# Editing a minibinder against the bacterial addiction module antidote protein HigA

HigA target sequence: MKMHNPPHPGLVLREYIEGMKIGEVAQKLGVSRISLSRILNGKTAITPEMATRIGLALNNSPSMWLGMQADYDLWQIEQNQTFHITPIYA

Starting binder sequence: DELEEIFEKFLKKAKGVLSEEQLKLFAAYFRARAKEARRKGSEEEAPEDIIEFVRINFEHFFAELAKEQQ

Predicted starting complex, target first:
């Protein structure tokens, strides 16, 4: 389900791990605390590798996390850019 | 808390249609957006931005549900 004006997916991840220690979550994900913190603050994208780590750790779909990142990125493009492109298949 | 009331109204309407996993995801989205607005607590836009977020996503979501049920 695509959201209108979605928050950065890292902010959504923050809700999923609310109440957990960030350092312990980073250790379970196999990443540095700094790397996780940047995602949780919306400063860096959830890559496919990170989506996989998160999906395994939280027992949900990696494509859910990656899809949320894609939706966020597309929303940012729609707000900040205009394209003049004619469809190839009319 | 008007954001909580709006959100609970959404969940009540969606409960029979969405899976528990979908409801959890939507709740996380709304809480993330609400917390972001509080952190940015500008006088001019924070509550209105969140009300707009919830309203538009309610309308979009229920329009899609109506299509699926026809």
């Amino acid at each position: 389900m695509k959201m209108h004006n979605p928050p950065h997916p890292g902010l959504v991840l923050r809700e999923y791990i609310e109440g957990m220690k960030i350092g312990e979550v980073a250790q379970k994900l196999g990443v540095s605390r700094i790397s996780l913190s940047r995602i949780l603050n919306g400063k860096t994208a959830i890559t496919p590798e990170m989506a996989t780590r998160i999906g395994l750790a939280l027992n949900n779909s990696p494509s859910m996390w990656l899809g949320m990142q894609a939706d966020y990125d597309l929303w940012q493009i729609e707000q900040n850019q205009t394209f003049h492109i004619t469809p190839i298949y009319a | 808390d008007e954001l909580e009331e709006i959100f609970e109204k959404f969940l009540k309407k969606a409960k029979g249609v969405l899976s528990e996993e979908q409801l959890k995801l939507f709740a996380a989205y709304f809480r993330a957006r609400a917390k972001e607005a509080r952190r940015k607590g500008s006088e001019e836009e924070a509550p209105e931005d969140i009300i707009e977020f919830v309203r538009i996503n309610f309308e979009h979501f229920f329009a899609e549900l109506a299509k699926e049920q026809q």

All structures and binding outcomes here are computed predictions, not experimental measurements.

## Design 1

Y29I/R31H is predicted to be neutral, so the starting binder remains the current lead. On binder helix 2, I29 keeps the tyrosine's contacts with target M3, P7 and V12 but no longer reaches M68. H31 rests against target E15, as the arginine did. A smaller hydrophobic residue at position 29 seems tolerable in this pairing.

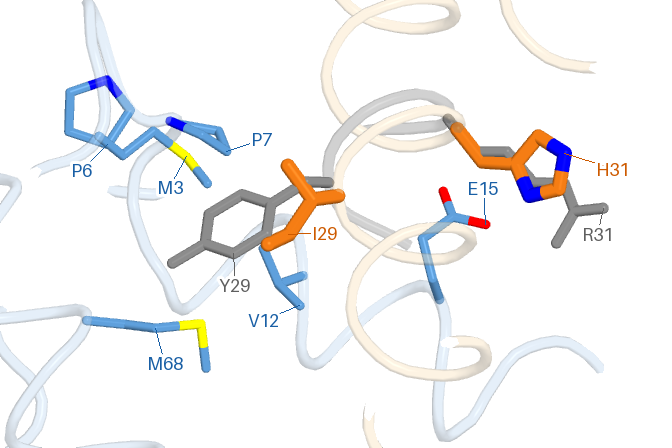
Y29I/R31H near target M3, P7, V12, E15 and M68, with old side chains gray, new ones orange and target residues blue. Each close-up shows one of several predicted models, with close polar atoms joined by dashes; some don't hold up in repeat predictions, and the text doesn't count them.

## Design 2

E21S/F26I/Y29A/A32I is computed to be highly unfavorable and is dropped. The model cannot place this binder reliably, so only the old contacts offer clues. Y29A removes a ring that lay against target M3, P7, V12 and M68, while A32I adds bulk beside target P7, L11 and V12. A cavity and crowding are both plausible, though neither is isolated.

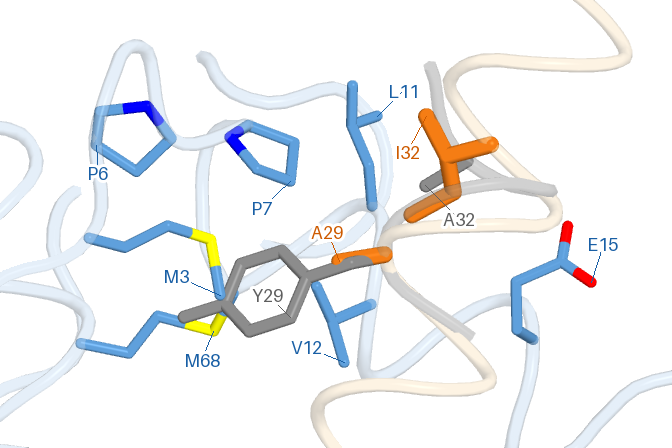
A32I and Y29A with target M3, P7, L11, V12 and M68.

## Design 3

F26D/A28Y/A32S/E36Q is much less likely to bind, by the model, and is discarded. No dependable complex emerges. F26D brings a charge to target M1 and M3, and A32S a hydroxyl to target P7, L11 and V12. Burying such groups without polar partners is costly. A28Y may also crowd target Y16.

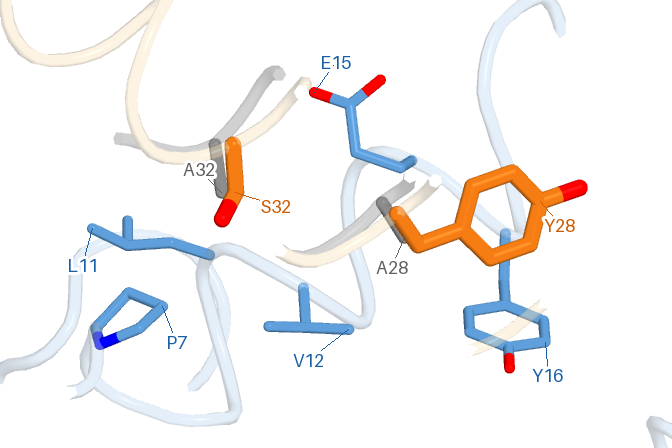
A32S and A28Y with target P7, L11, V12, E15 and Y16.

## Design 4

L25D/E36Q is predicted to be strongly deleterious, leaving the current lead in place. Binder L25 lay against target M64 and M68, and binder E36 against target L11. The new binding geometry is uncertain, but a carboxylate facing methionines is a likelier problem than the conservative change to glutamine.

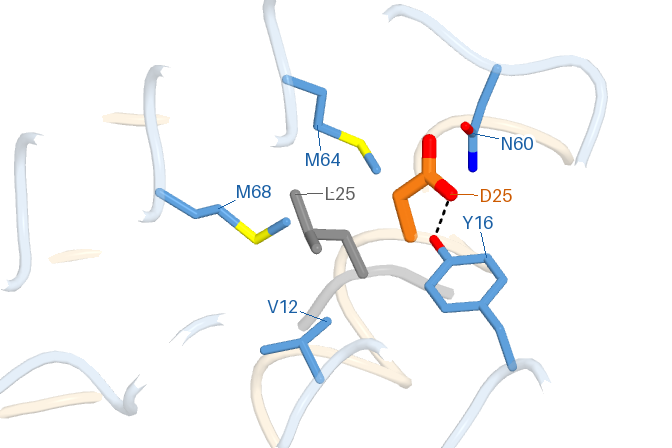
L25D with target Y16, N60, M64 and M68.

## Design 5

E21H/Y29S/F30I/I56A is expected to be a weaker binder and is not kept. Binder H21 gains a hydrogen bond to target Y16, but S29 retains only target V12 from the tyrosine's broad footprint. Binder I30 has no consistent partner, and A56 only grazes target H4. The lost packing probably outweighs the gains.

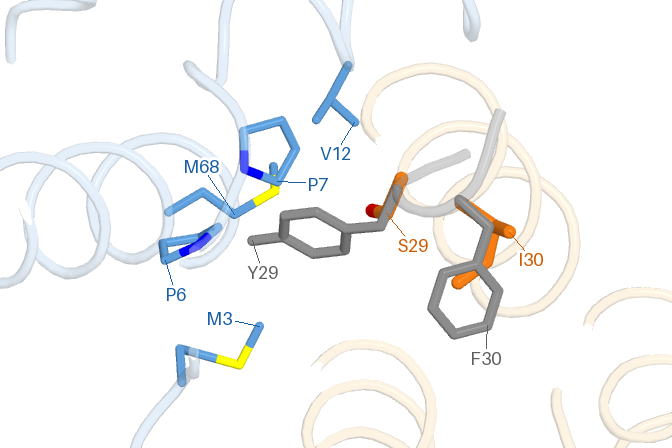
Y29S and F30I with target M3, P7, V12 and M68.

## Design 6

K24F/N57H is disfavored by the calculation and set aside. Binder F24 still meets target Y16. On helix 3, H57 stays against target M3 but loses the asparagine's hydrogen bond to the backbone of target H4. The binder shifts, and its F61 leaves target M1. That hydrogen bond may help position helix 3, although K24F could share responsibility.

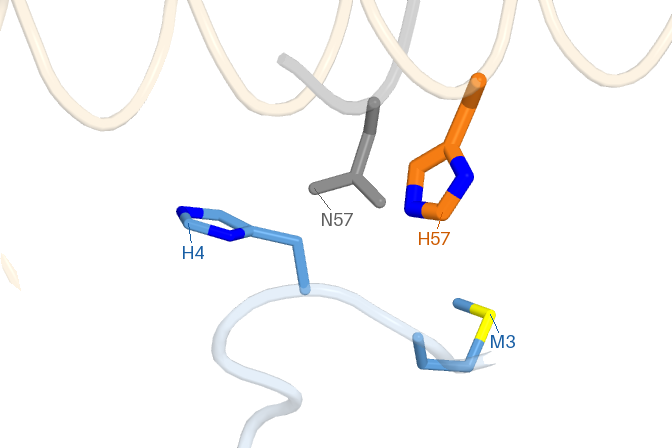
N57H with target M3 and H4.

## Design 7

K9E/K40Q/F53Y/E64R is expected to be a much stronger binder and becomes the current lead. Binder position 64, on helix 3, previously had no steady partner. As arginine, it lies against target M64 and G67, hydrogen-bonds to the G67 backbone and forms a salt bridge with target D71. Binder Y53 meets target H4, where phenylalanine met M3 and P7. Binder Q40 just brushes target N5, and E9 makes no lasting contact.

The binder also repositions, with its L25 trading target M68 for Y16 and W65. Arginine's long chain and positive tip suit a methionine beside an acid, making E64R an attractive explanation, but the four edits are not separated.

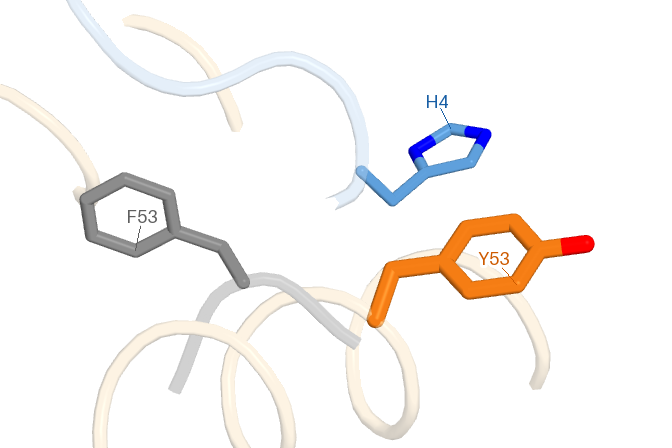
F53Y beside target H4, with the old binder laid onto the new pose.

## Design 8

E21L/K24I/E59F/F61R is computed to be highly unfavorable and is dropped. The model finds no convincing arrangement. In the current lead, binder F61 sits against target M64 and M68, a nonpolar surface that probably suits arginine poorly. The edits at binder positions 21 and 24 could also disturb contacts with target N59 and Y16.

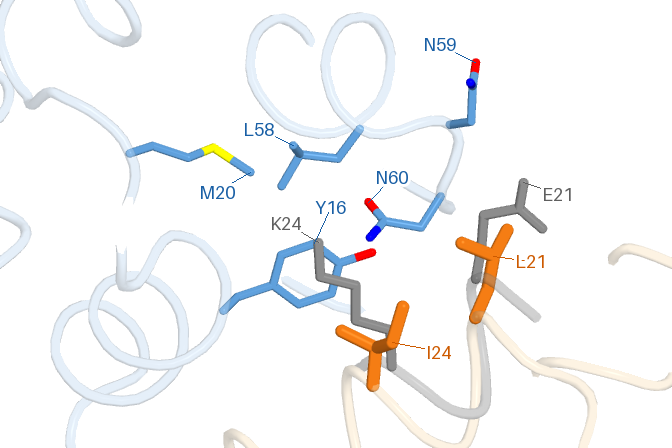
E21L and K24I with target Y16, M20, L58, N59 and N60.

## Design 9

K13E/R33A is predicted to be neutral, and the current lead stands. Binder position 13 has no stable target contact either way. A33 still touches target P7 but gives up the arginine's hydrogen bonds to the backbone of target H4 and N5. Those bonds may add little net benefit, perhaps because water can replace them.

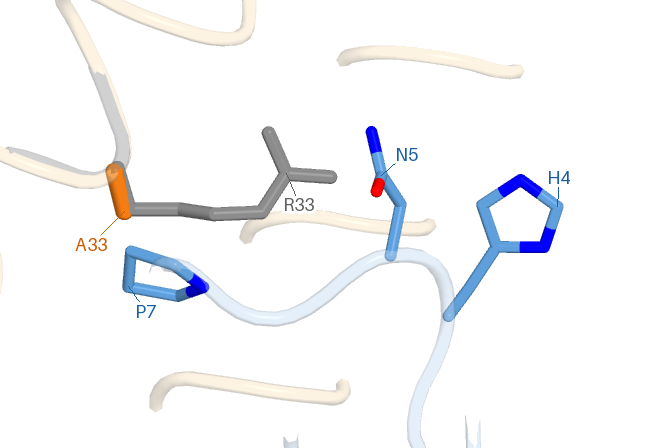
R33A with target H4, N5 and P7.

## Design 10

E21Q/E36Q is about as likely to bind as the current lead, by the model, and is not adopted. Binder Q21 loosens the contact with target N59, while Q36 gains packing against target P7 and a hydrogen bond to the N5 backbone. These changes may cancel, or each may matter little.

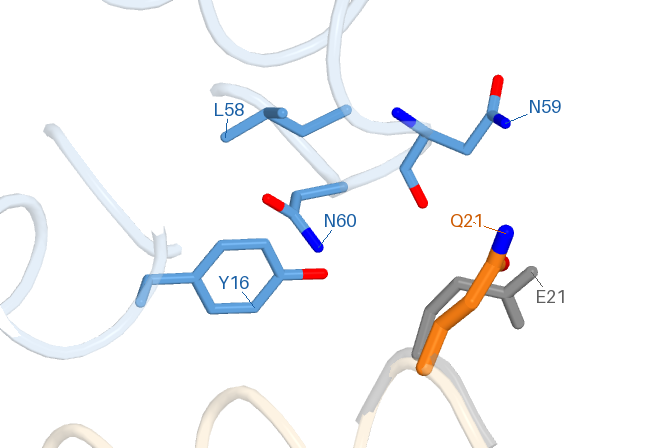
E21Q with target Y16, L58, N59 and N60.

## Design 11

K24Y/A28M is strongly disfavored by the calculation and discarded. Both larger side chains keep their partners, including target Y16, but the binder shifts. Its Y53 leaves target H4, and its R31 loses a hydrogen bond to the backbone of target E15. Enlarging two residues a helical turn apart may overfill the space around target Y16.

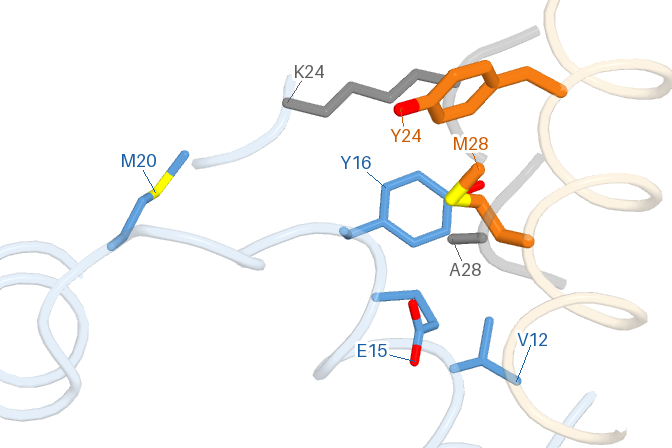
A28M and K24Y with target V12, E15, Y16 and M20.

## Design 12

R31Y/R33H/L65Y/E68Q is predicted to be severely deleterious and is not carried forward. No reliable structure is available to inspect. The edits remove binder R31, which formed a salt bridge with target E15, and alter L65 and E68, which both covered target M64. Binder E68 also hydrogen-bonded to target S61 and S63. Design 9 suggests that losing R33's hydrogen bonds is insufficient to explain the result.

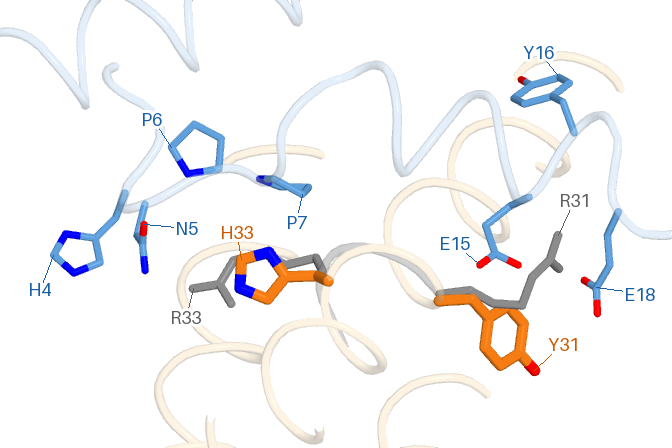
R33H and R31Y with target H4, N5, P7, E15 and E18.

## Design 13

A28M/H60I is predicted to be beneficial and becomes the current lead. Binder I60 spreads across target M1, K2 and M3, where histidine reached only M3. Binder M28 stays against target E15 and Y16. Nearby, binder L25 gains a backbone hydrogen bond to target Y16 and R31 a salt bridge to target E18, although Y29 leaves target V12.

A28M also appears in design 11, so methionine here is not harmful in every setting. K24Y or its pairing with A28M may have caused that result, and the present gain could come from either edit.

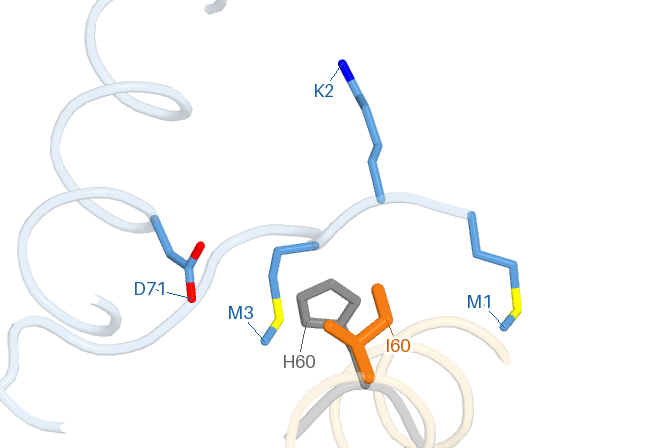
H60I with target M1, K2, M3 and D71.

## Design 14

Y53E/F61L is computed to be unfavorable and is dropped. Binder E53 keeps the contact with target H4. F61 had nestled among target M3, M64 and M68, whereas leucine only skims M3 and M64. Aromatic rings pair well with methionine, and the smaller side chain probably underfills this site.

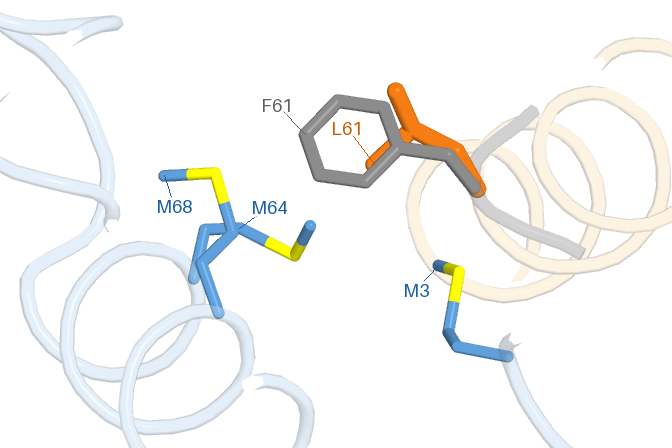
F61L with target M3, M64 and M68.

## Design 15

E21Q/Y53E is predicted to be neutral, so the current lead is unchanged. Binder Q21 still meets target N59, and E53 target H4, now joined by binder I56. Tolerance of Y53E here points to F61L as the likely liability in design 14.

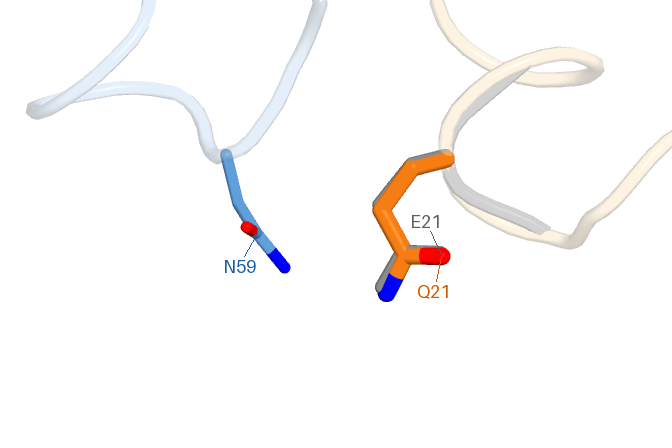
E21Q with target N59.

## Design 16

L25D/Y53E is neither favored nor disfavored by the calculation and is not kept. Binder L25 had rested against target Y16 and M64. The aspartate stays by M64 and hydrogen-bonds to target Y16 and N60, while binder E53 remains against target H4.

These polar partners may offset the cost of burying a charge. In design 4, L25D entered a differently seated binder alongside a different edit, which may account for the contrast.

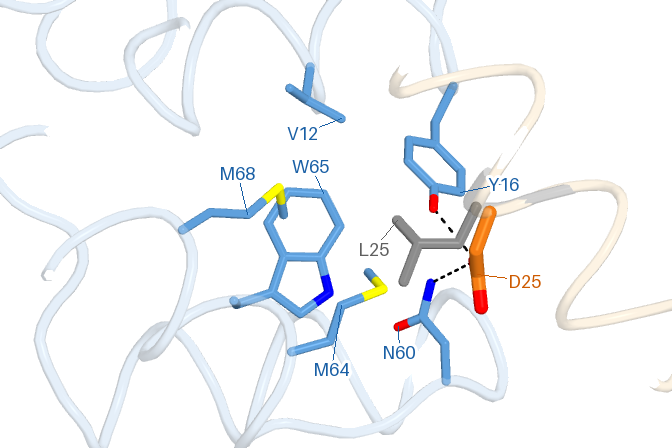
L25D with target Y16, N60, M64, W65 and M68.

## Design 17

Y29M/R31E is expected to be a much weaker binder and is discarded. Binder M29 preserves contacts with target P7 and M68 and adds V12. R31E, however, replaces salt bridges to target E15 and E18 with a negative charge close to E15. Repulsion is the likeliest cause, though Y29M may contribute.

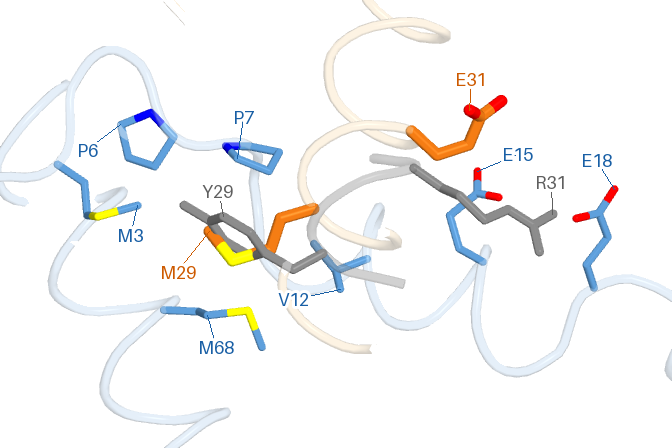
Y29M/R31E with target P7, V12, E15, E18 and M68.

## The best design

Design 13 is the best overall and is predicted to be a much stronger binder than the start. It carries K9E/A28M/K40Q/F53Y/H60I/E64R.

Final sequence: DELEEIFEEFLKKAKGVLSEEQLKLFAMYFRARAKEARRQGSEEEAPEDIIEYVRINFEIFFARLAKEQQ

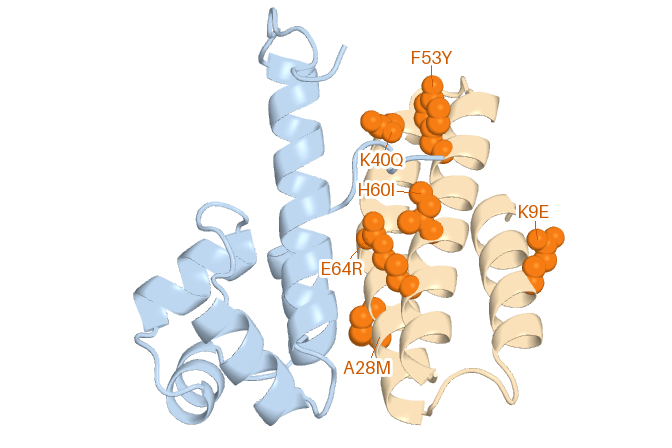
The final complex, with the target pale blue, the binder pale orange and side chains that differ from the start as orange spheres.

## What HigA wants from a binder

On binder helix 2, the predictions favor a sizeable hydrophobic residue at 29 against target P7, and arginine at 31 facing target E15 and E18, although histidine is tolerated in the starting binder. Alanine at 32 appears to suit target P7, L11 and V12, but is only ever replaced alongside other edits.

On helix 3, they favor an aromatic ring at 61 among the target's methionines. Combined edits also support asparagine at 57 for the backbone of target H4, isoleucine at 60 along the target's N-terminus, and arginine at 64 opposite target D71. Binder positions 21, 33, 36 and 53 tolerate some change.

The predictions argue against an acid at binder position 31, very small residues at 29, a smaller side chain at 61, and added bulk at both 24 and 28. Charges facing the target's methionines are best avoided unless polar partners lie within reach.